# Side-chain changes in a minibinder against a DUF493 domain-containing protein

Target sequence: MDLQQQNDKIIFPISFKLKIISIIYDTDKSAFDRFDNILDSRGINHSNWDSKPSSGGKYSSYRVDITVNDNETFQQLYADLGKVEGVKCVI

Starting minibinder, 90 residues: GKTTIRIELKGLRIVLVREEGSDIWRVVIRDKKGNLLIVLEFKVDENGNVYQIYAYSPDFEEFTEKLTKEYSIDEIAEIYDRIKEIIKNQ

Modelled complex:
């Protein structure tokens, strides 16, 4: 079922800092590598990984600059990341 | 028919909509002034898991920066958890 009846129009390419809010993985590198494999599998240009832990120490925001060329790739990225164990949301 | 749920959470106006028979929820998030921030769609699988399949924002950079400026990482997680909880309980 397609619920996209409105004039939802994304003009590609788009570039922004993607933020993956999740549990804190063993190391920042292991988290970056995990998400990097997903980005690479979709052919998504990206750079500048960093992270910021929540003040409560329960979550981290893993962040990366992305450039995405089409809507199908963009929406599949969100679905792929959202299914990773420990990921709460992607913004 | 469709099911429509309207909530206010941490100053955000959130509307969740599902068409009858659909396993997809459309979620529209506006700020307190009524400005559209983001439209999300969530799919519910056979096991009841709720995961995002769609996002649209008029300006993704503005959305992500505004959200993280106004809310802590914990608060953002709570907002998404609440949305998913509502969907799961339908």

The site on this DUF493 domain-containing protein combines a helical face running from N71 to K83, strand residues including F16, K19, I21 and K88 to I91, and loops around I10 and S54. The starting binder lays its fifth strand along the target helix. Its first helix covers target F16, K19 and I91, and its second reaches from target S54 to K88. All structures and binding outcomes here are computed, and none is measured.

Each mutant is built from, and compared with, the best design so far. Residues belong to the binder unless marked as the target's.

1. E41I is predicted to leave binding about the same. Neither the glutamate nor the isoleucine at this fourth-strand position keeps a steady contact with the target, which probably explains why trading a charge for a hydrocarbon matters so little. The starting design stays in place.

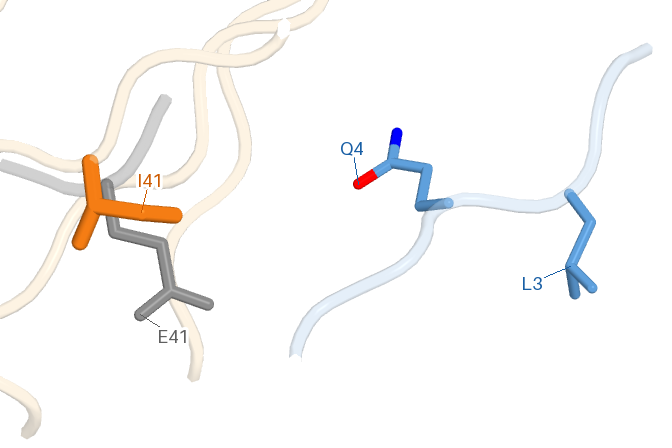
E41I near target L3 and Q4, with the old side chain in gray, the new one in orange and target residues in blue. These views use one predicted model apiece and draw its polar contacts as dashes; the text follows the consensus of the predictions, so the two can differ.

2. V39I with Y80F is predicted to improve binding. On the fourth strand, V39 grazes target D8, whereas I39 grazes target L3. On the second helix, Y80 rests against target C89 and I91, and F80 keeps only the C89 contact. Elsewhere, Y51, Q52 and F60 gain contacts with target G82, V90 and I14, respectively, while the salt bridge from E65 to target K19 and some nonpolar contacts disappear. Removing a hydroxyl may suit the nonpolar surroundings of position 80, but neither change is tested alone. Both are carried forward.

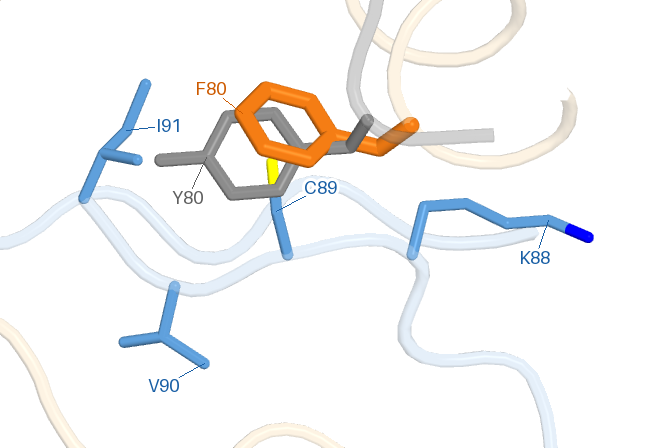
Y80F beside target K88, C89, V90 and I91.

3. E41D with A77N gives a much poorer predicted binder. D41 loses the glutamate's marginal contact with target Q4. On the second helix, A77 lies against target Y59, and the larger N77 adds a hydrogen bond to it and reaches target K88. However, D81 loses its salt bridge to that lysine, and K84 its hydrogen bond to the target V87 backbone. Asparagine may crowd this region, and it favors helices less than alanine does. Given the indifference to E41I, A77N is the likelier cause, though it is not isolated. The pair is dropped.

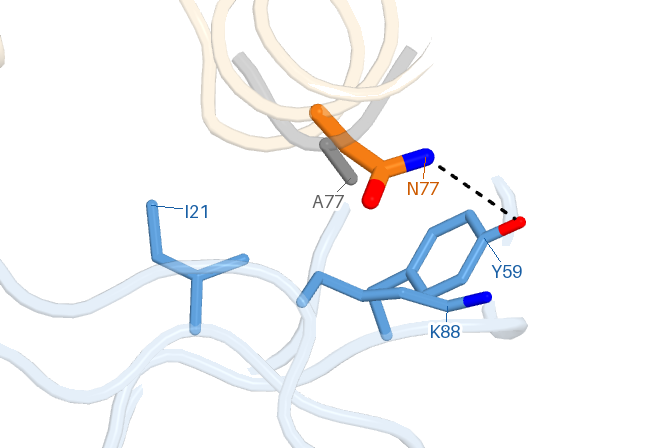
A77N with target I21, Y59 and K88.

4. T64V is predicted to impair binding severely. Both side chains sit against target K19 and I91 from the first helix, and they are nearly the same shape, but valine has a methyl in place of the hydroxyl. In the starting model T64 hydrogen-bonds with target K19, so a polar group may be useful here, although that bond is not seen in every model. Nearby, F60 loses contact with target I14. Threonine is retained.

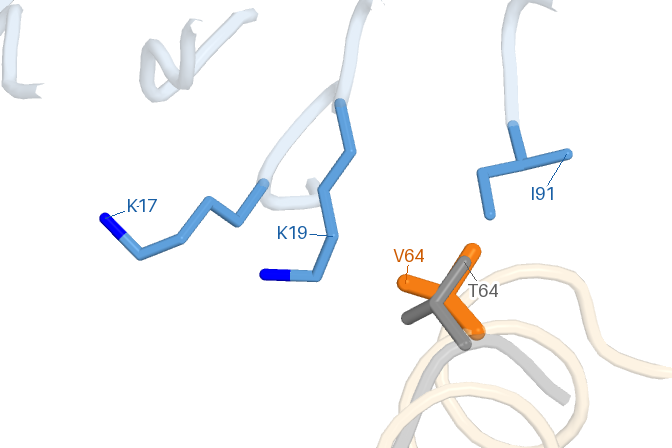
T64V with target K17, K19 and I91.

5. A55D with I73L is expected to hurt considerably. A55, on the fifth strand, touches target Y78 and forms a backbone hydrogen bond with target Q75, while D55 holds no steady contact. On the second helix, L73 keeps most of the isoleucine's neighbors, exchanging target K52 for I21. A charge is plausibly costly against the aromatic ring, and aspartate is a poor strand former, but the leucine may also contribute. Neither change is kept.

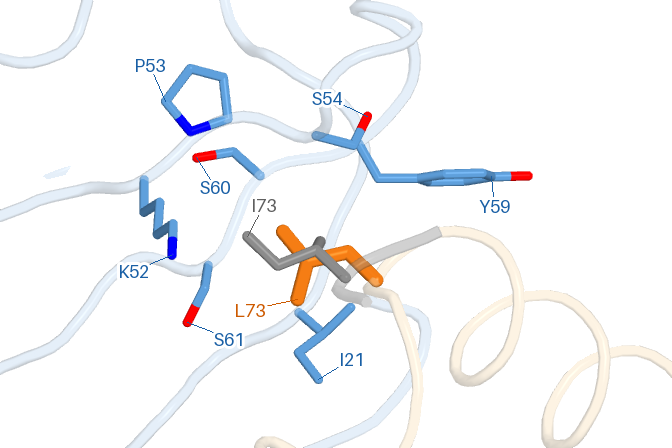
I73L among target I21, K52, S54, Y59 and S61.

6. E41Q is predicted to be tolerated, with no clear gain. The glutamate only brushes target Q4, whereas the glutamine hydrogen-bonds to the backbone of target L3. A bond to the probably mobile end of the target chain may be worth little. The best design so far keeps E41.

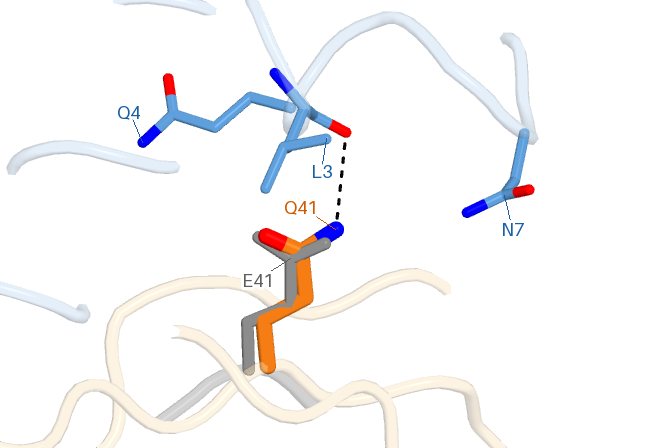
E41Q near target L3, Q4 and N7.

7. T64I with T68R is predicted to diminish binding sharply. I64 still meets target K19 and I91 but, like valine, lacks a hydroxyl. One helical turn along, T68 lies against target K19, and its replacement brings a positive charge close to target K19 and R63. F60 also loses target I14 and F16. Charge repulsion and the loss of threonine at position 64 are both plausible causes, and the pair is discarded.

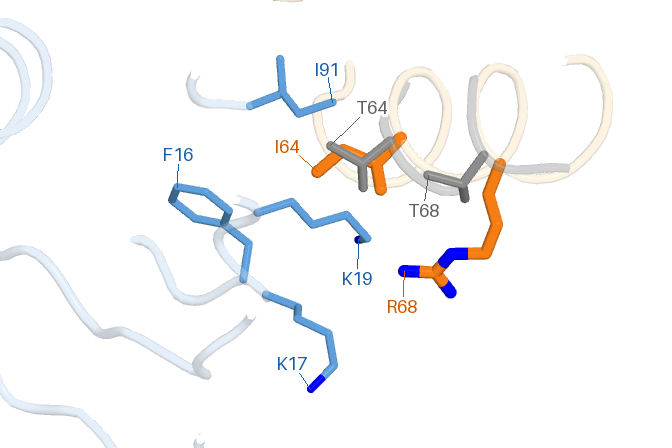
T64I and T68R with target F16, K17, K19 and I91.

8. K84R is predicted to boost binding. From the second helix, both residues hydrogen-bond to the backbone of target V87 and K88, and arginine also lies against K88 itself. Its broad, flat guanidinium group may engage the backbone while covering more surface, with no change in net charge. This mutant becomes the best design so far.

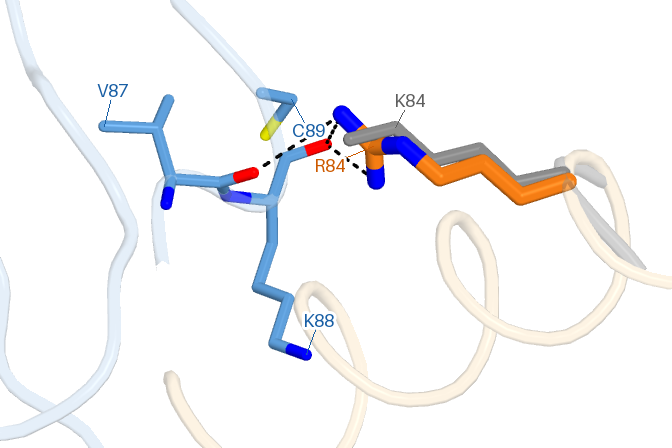
K84R beside target V87, K88 and C89.

9. Y51F with T64V is predicted to be highly damaging. On the fifth strand, F51 preserves the tyrosine's contact with target K83. V64 stays against target K19 and I91 but cannot make the hydrogen bond to K19 that T64 shows in the best design so far, and F60 again loses target I14 and F16. Since T64V alone has already caused a large predicted loss, this result says little about Y51F. The pair is not adopted.

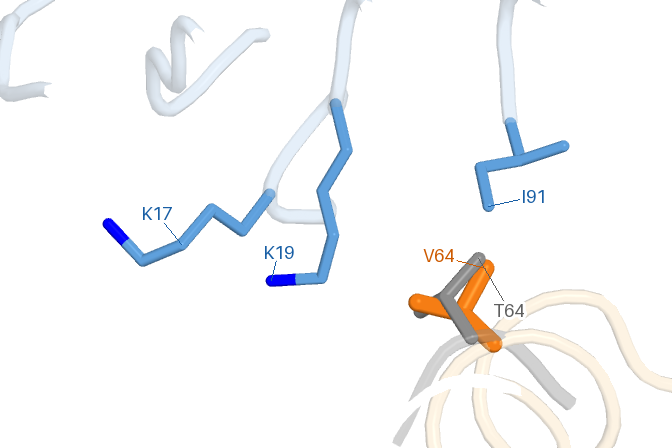
T64V shown with target K17, K19 and I91.

10. L9I yields a poorer predicted binder. Neither residue on this first-strand site has a steady target contact, and the only difference at the interface is an added contact between T64 and target F16. The contacts do not explain the loss, which might arise within the binder's own fold. L9 stays.

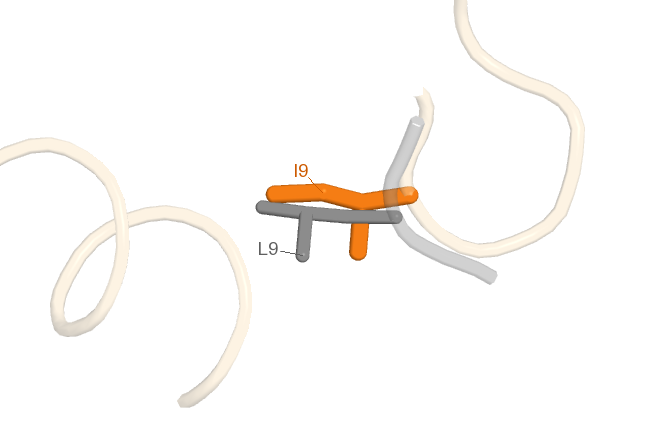
L9I, with no target residue close enough to be drawn.

11. Y51F with F63K is predicted to be advantageous. F51 maintains the contact with target K83. On the first helix, F63 lies against target I91, whereas K63 has no steady target contact. I38 now reaches target I91, and Y54 gains a hydrogen bond to target N71 and a contact with target F74. Losses include the backbone hydrogen bonds between A55 and target Q75 and between R84 and target V87. Removing the bulky ring at position 63 may let the binder settle differently, but the benefit cannot be assigned to either change. Both enter the best design so far.

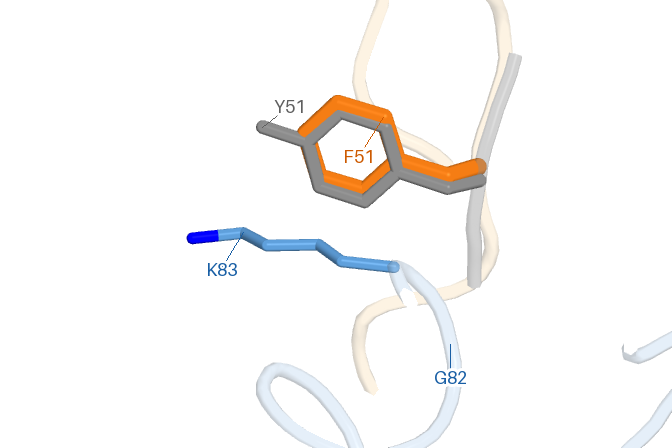
Y51F beside target G82 and K83.

12. F51L with Q52G is predicted to impair binding greatly. L51 only skims target A79 and K83, where the aromatic ring had a fuller contact with K83. Q52 rests on target V90 and hydrogen-bonds to its backbone, and glycine does neither. Contacts from I38 to target I91, I53 to target A79 and Y54 to target N71 also go. Smaller side chains and the flexibility of glycine probably loosen the fifth strand. F51 and Q52 are retained.

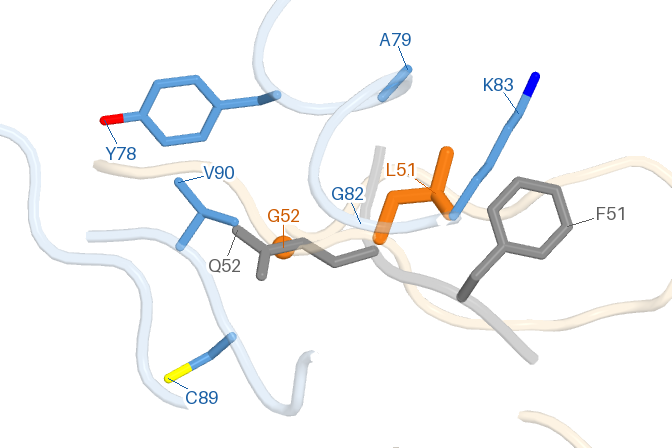
Q52G and F51L with target Y78, A79, K83 and V90.

13. E65K with L67F makes little difference to predicted binding. The charge reversal on the first helix removes the salt bridge to target K19, while F67 makes a fuller contact with target I91 than leucine does. The effects may cancel, or both may be small. The second mutant also does without this salt bridge, suggesting that it is dispensable. The best design so far is unchanged.

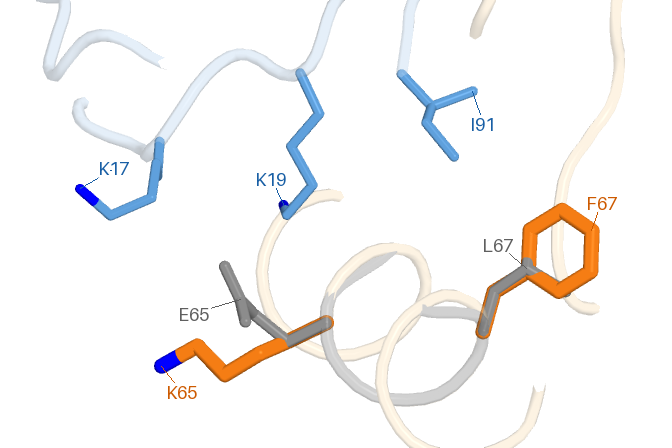
E65K and L67F with target K17, K19 and I91.

14. F80L is expected neither to help nor to hurt. Leucine touches target K88 and C89 just as phenylalanine does, which suggests that nonpolar bulk is sufficient here without an aromatic ring. With no gain, F80 remains.

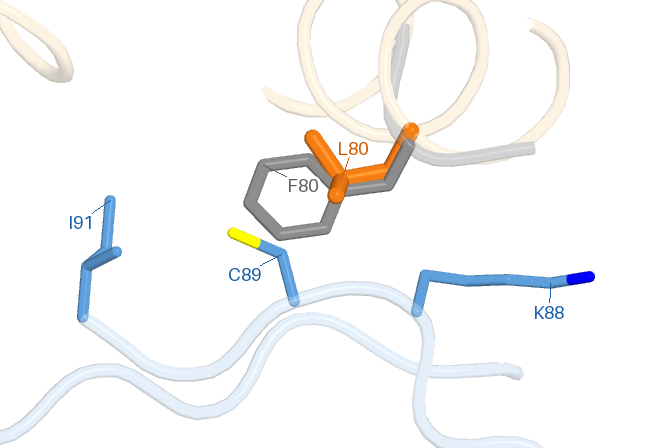
F80L beside target K88, C89 and I91.

15. A55L with S57I is predicted to diminish binding. L55 keeps the contact with target Y78 and extends to target I91, while I57, in the following loop, gives up the serine's light contacts with target D8 and I10. Y54 loses target N71 and F74, and F60 loses target I10. Extra bulk may displace these neighbors, although either change could be responsible. Neither is carried forward.

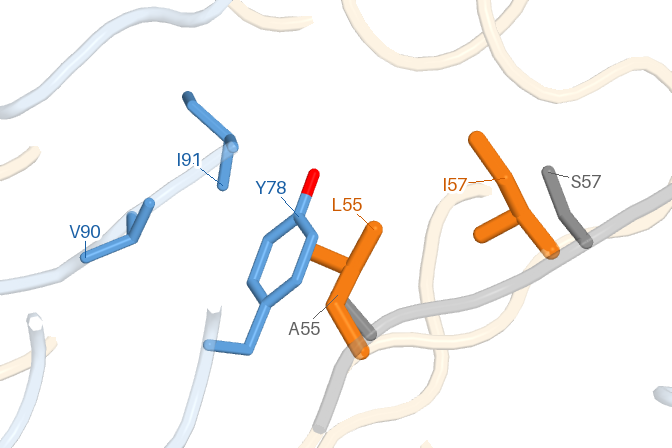
A55L and S57I with target Y78, V90 and I91.

16. F51D with I73F makes a far poorer predicted binder. D51 has only glancing contact with target G82 and K83, so an opposite charge does not appear to replace the ring against that lysine. F73 keeps target I21, K52, S54 and S61 and adds P53. Further away, F60 shifts from target I10 and I14 toward I91, and Y54 loses its bond to target N71. Lost packing at position 51 or crowding at position 73 could account for the result. The pair is set aside.

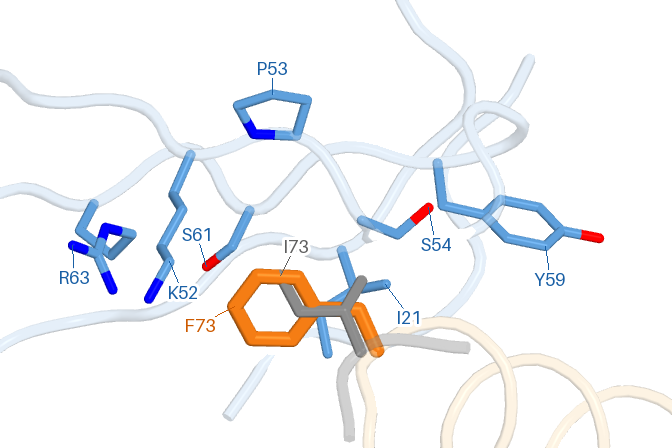
I73F among target I21, K52, P53, S54 and S61.

17. Q52Y is predicted to be strongly damaging. Tyrosine retains the contact with target V90 and the hydrogen bond to its backbone, and adds contacts with target Y78 and C89. These contacts do not explain the loss, though the rigid ring may fit less comfortably than the slender glutamine. Q52 is kept.

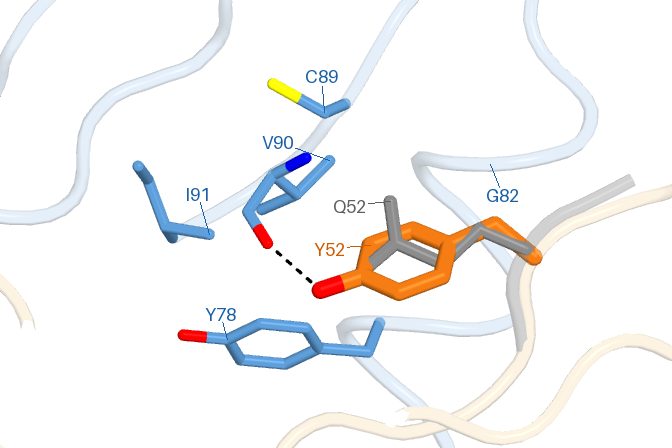
Q52Y among target Y78, G82, C89, V90 and I91.

18. Y54S with Y56F leaves predicted binding essentially level. On the fifth strand, Y54 hydrogen-bonds to target N71 and lies against target F74 and Q75, whereas the serine merely brushes target Y78. F56 keeps target I10 and adds K9. Unless that addition compensates, the contacts of Y54 seem to contribute less than their extent suggests. Both tyrosines stay.

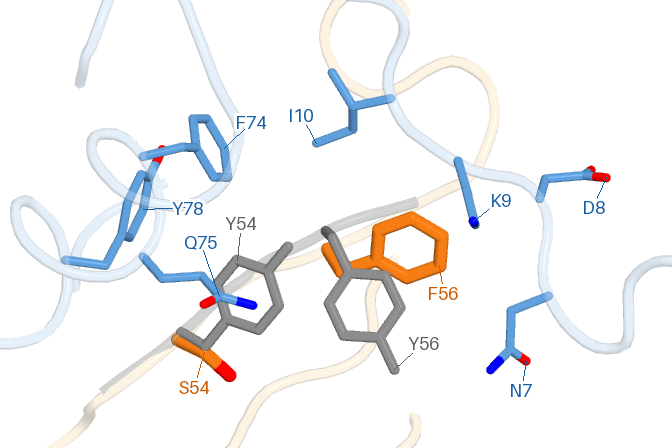
Y56F and Y54S with target K9, I10, N71, F74, Q75 and Y78.

19. I53W with Y54H is predicted to be tolerated without improving binding. I53 touches target A79 and shares a backbone hydrogen bond with it. W53 keeps the contact, makes a backbone hydrogen bond with target Q75 instead, and also rests against that residue. H54 retains target F74 and Q75 but loses the bond to N71, and A77 and D81 pack less against target K88. This part of the strand appears to accept varied side chains. The changes are not adopted.

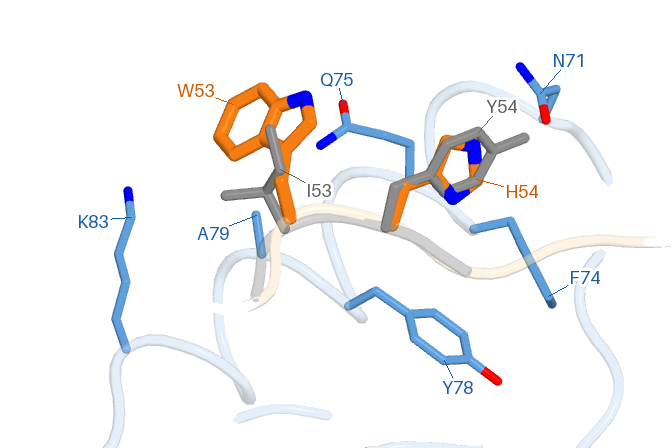
Y54H and I53W with target N71, F74, Q75 and A79.

The best design overall is mutant 11, which carries V39I, Y51F, F63K, Y80F and K84R. It is a much better predicted binder than the starting design, and its interface is modelled with confidence.

Final sequence: GKTTIRIELKGLRIVLVREEGSDIWRVVIRDKKGNLLIILEFKVDENGNVFQIYAYSPDFEEKTEKLTKEYSIDEIAEIFDRIREIIKNQ

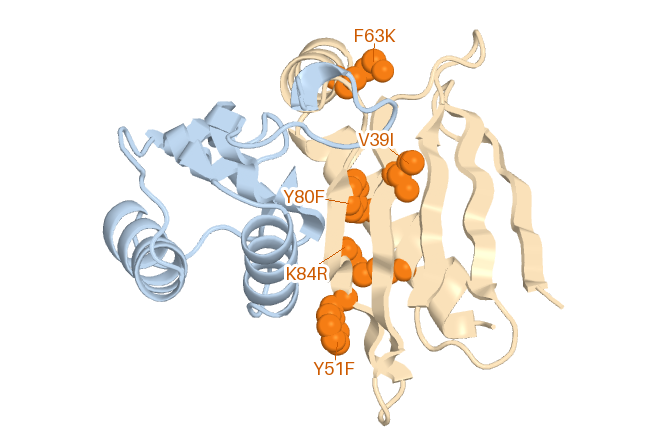
The final complex, with the target in pale blue, the binder in pale orange and side chains that differ from the start as orange spheres.

Against this target, the predictions favor a fifth strand with an aromatic ring at position 51 against target K83, glutamine at 52 against the target V90 backbone, and a small residue at 55 beside target Y78. The evidence for positions 51 and 55 comes from paired changes. Positions 53 and 54 appear more permissive.

On the first helix, the clearest preference is for threonine at 64, near target K19 and I91, with uncharged T68 alongside. F60 is never varied, but it covers target I10, I14, F16 and F74, and several poorer predicted binders lose part of that contact. Position 63 does not need a ring.

On the second helix, the predictions favor arginine at 84 against the target K88 backbone and accept phenylalanine or leucine at 80 beside target C89. I73 near target I21 and A77 near target Y59 are the safer choices, though their replacements are tested only in pairs. D74 and D81, also unvaried, supply hydrogen bonds to the target S54 loop and a salt bridge to target K88.

The predictions argue against valine or isoleucine at 64, tyrosine at 52 and isoleucine at 9. With less certainty, they also disfavor glycine at 52, aspartate at 51 or 55, and arginine at 68 facing target K19 and R63. Added contacts alone are an unreliable guide to predicted binding at this site.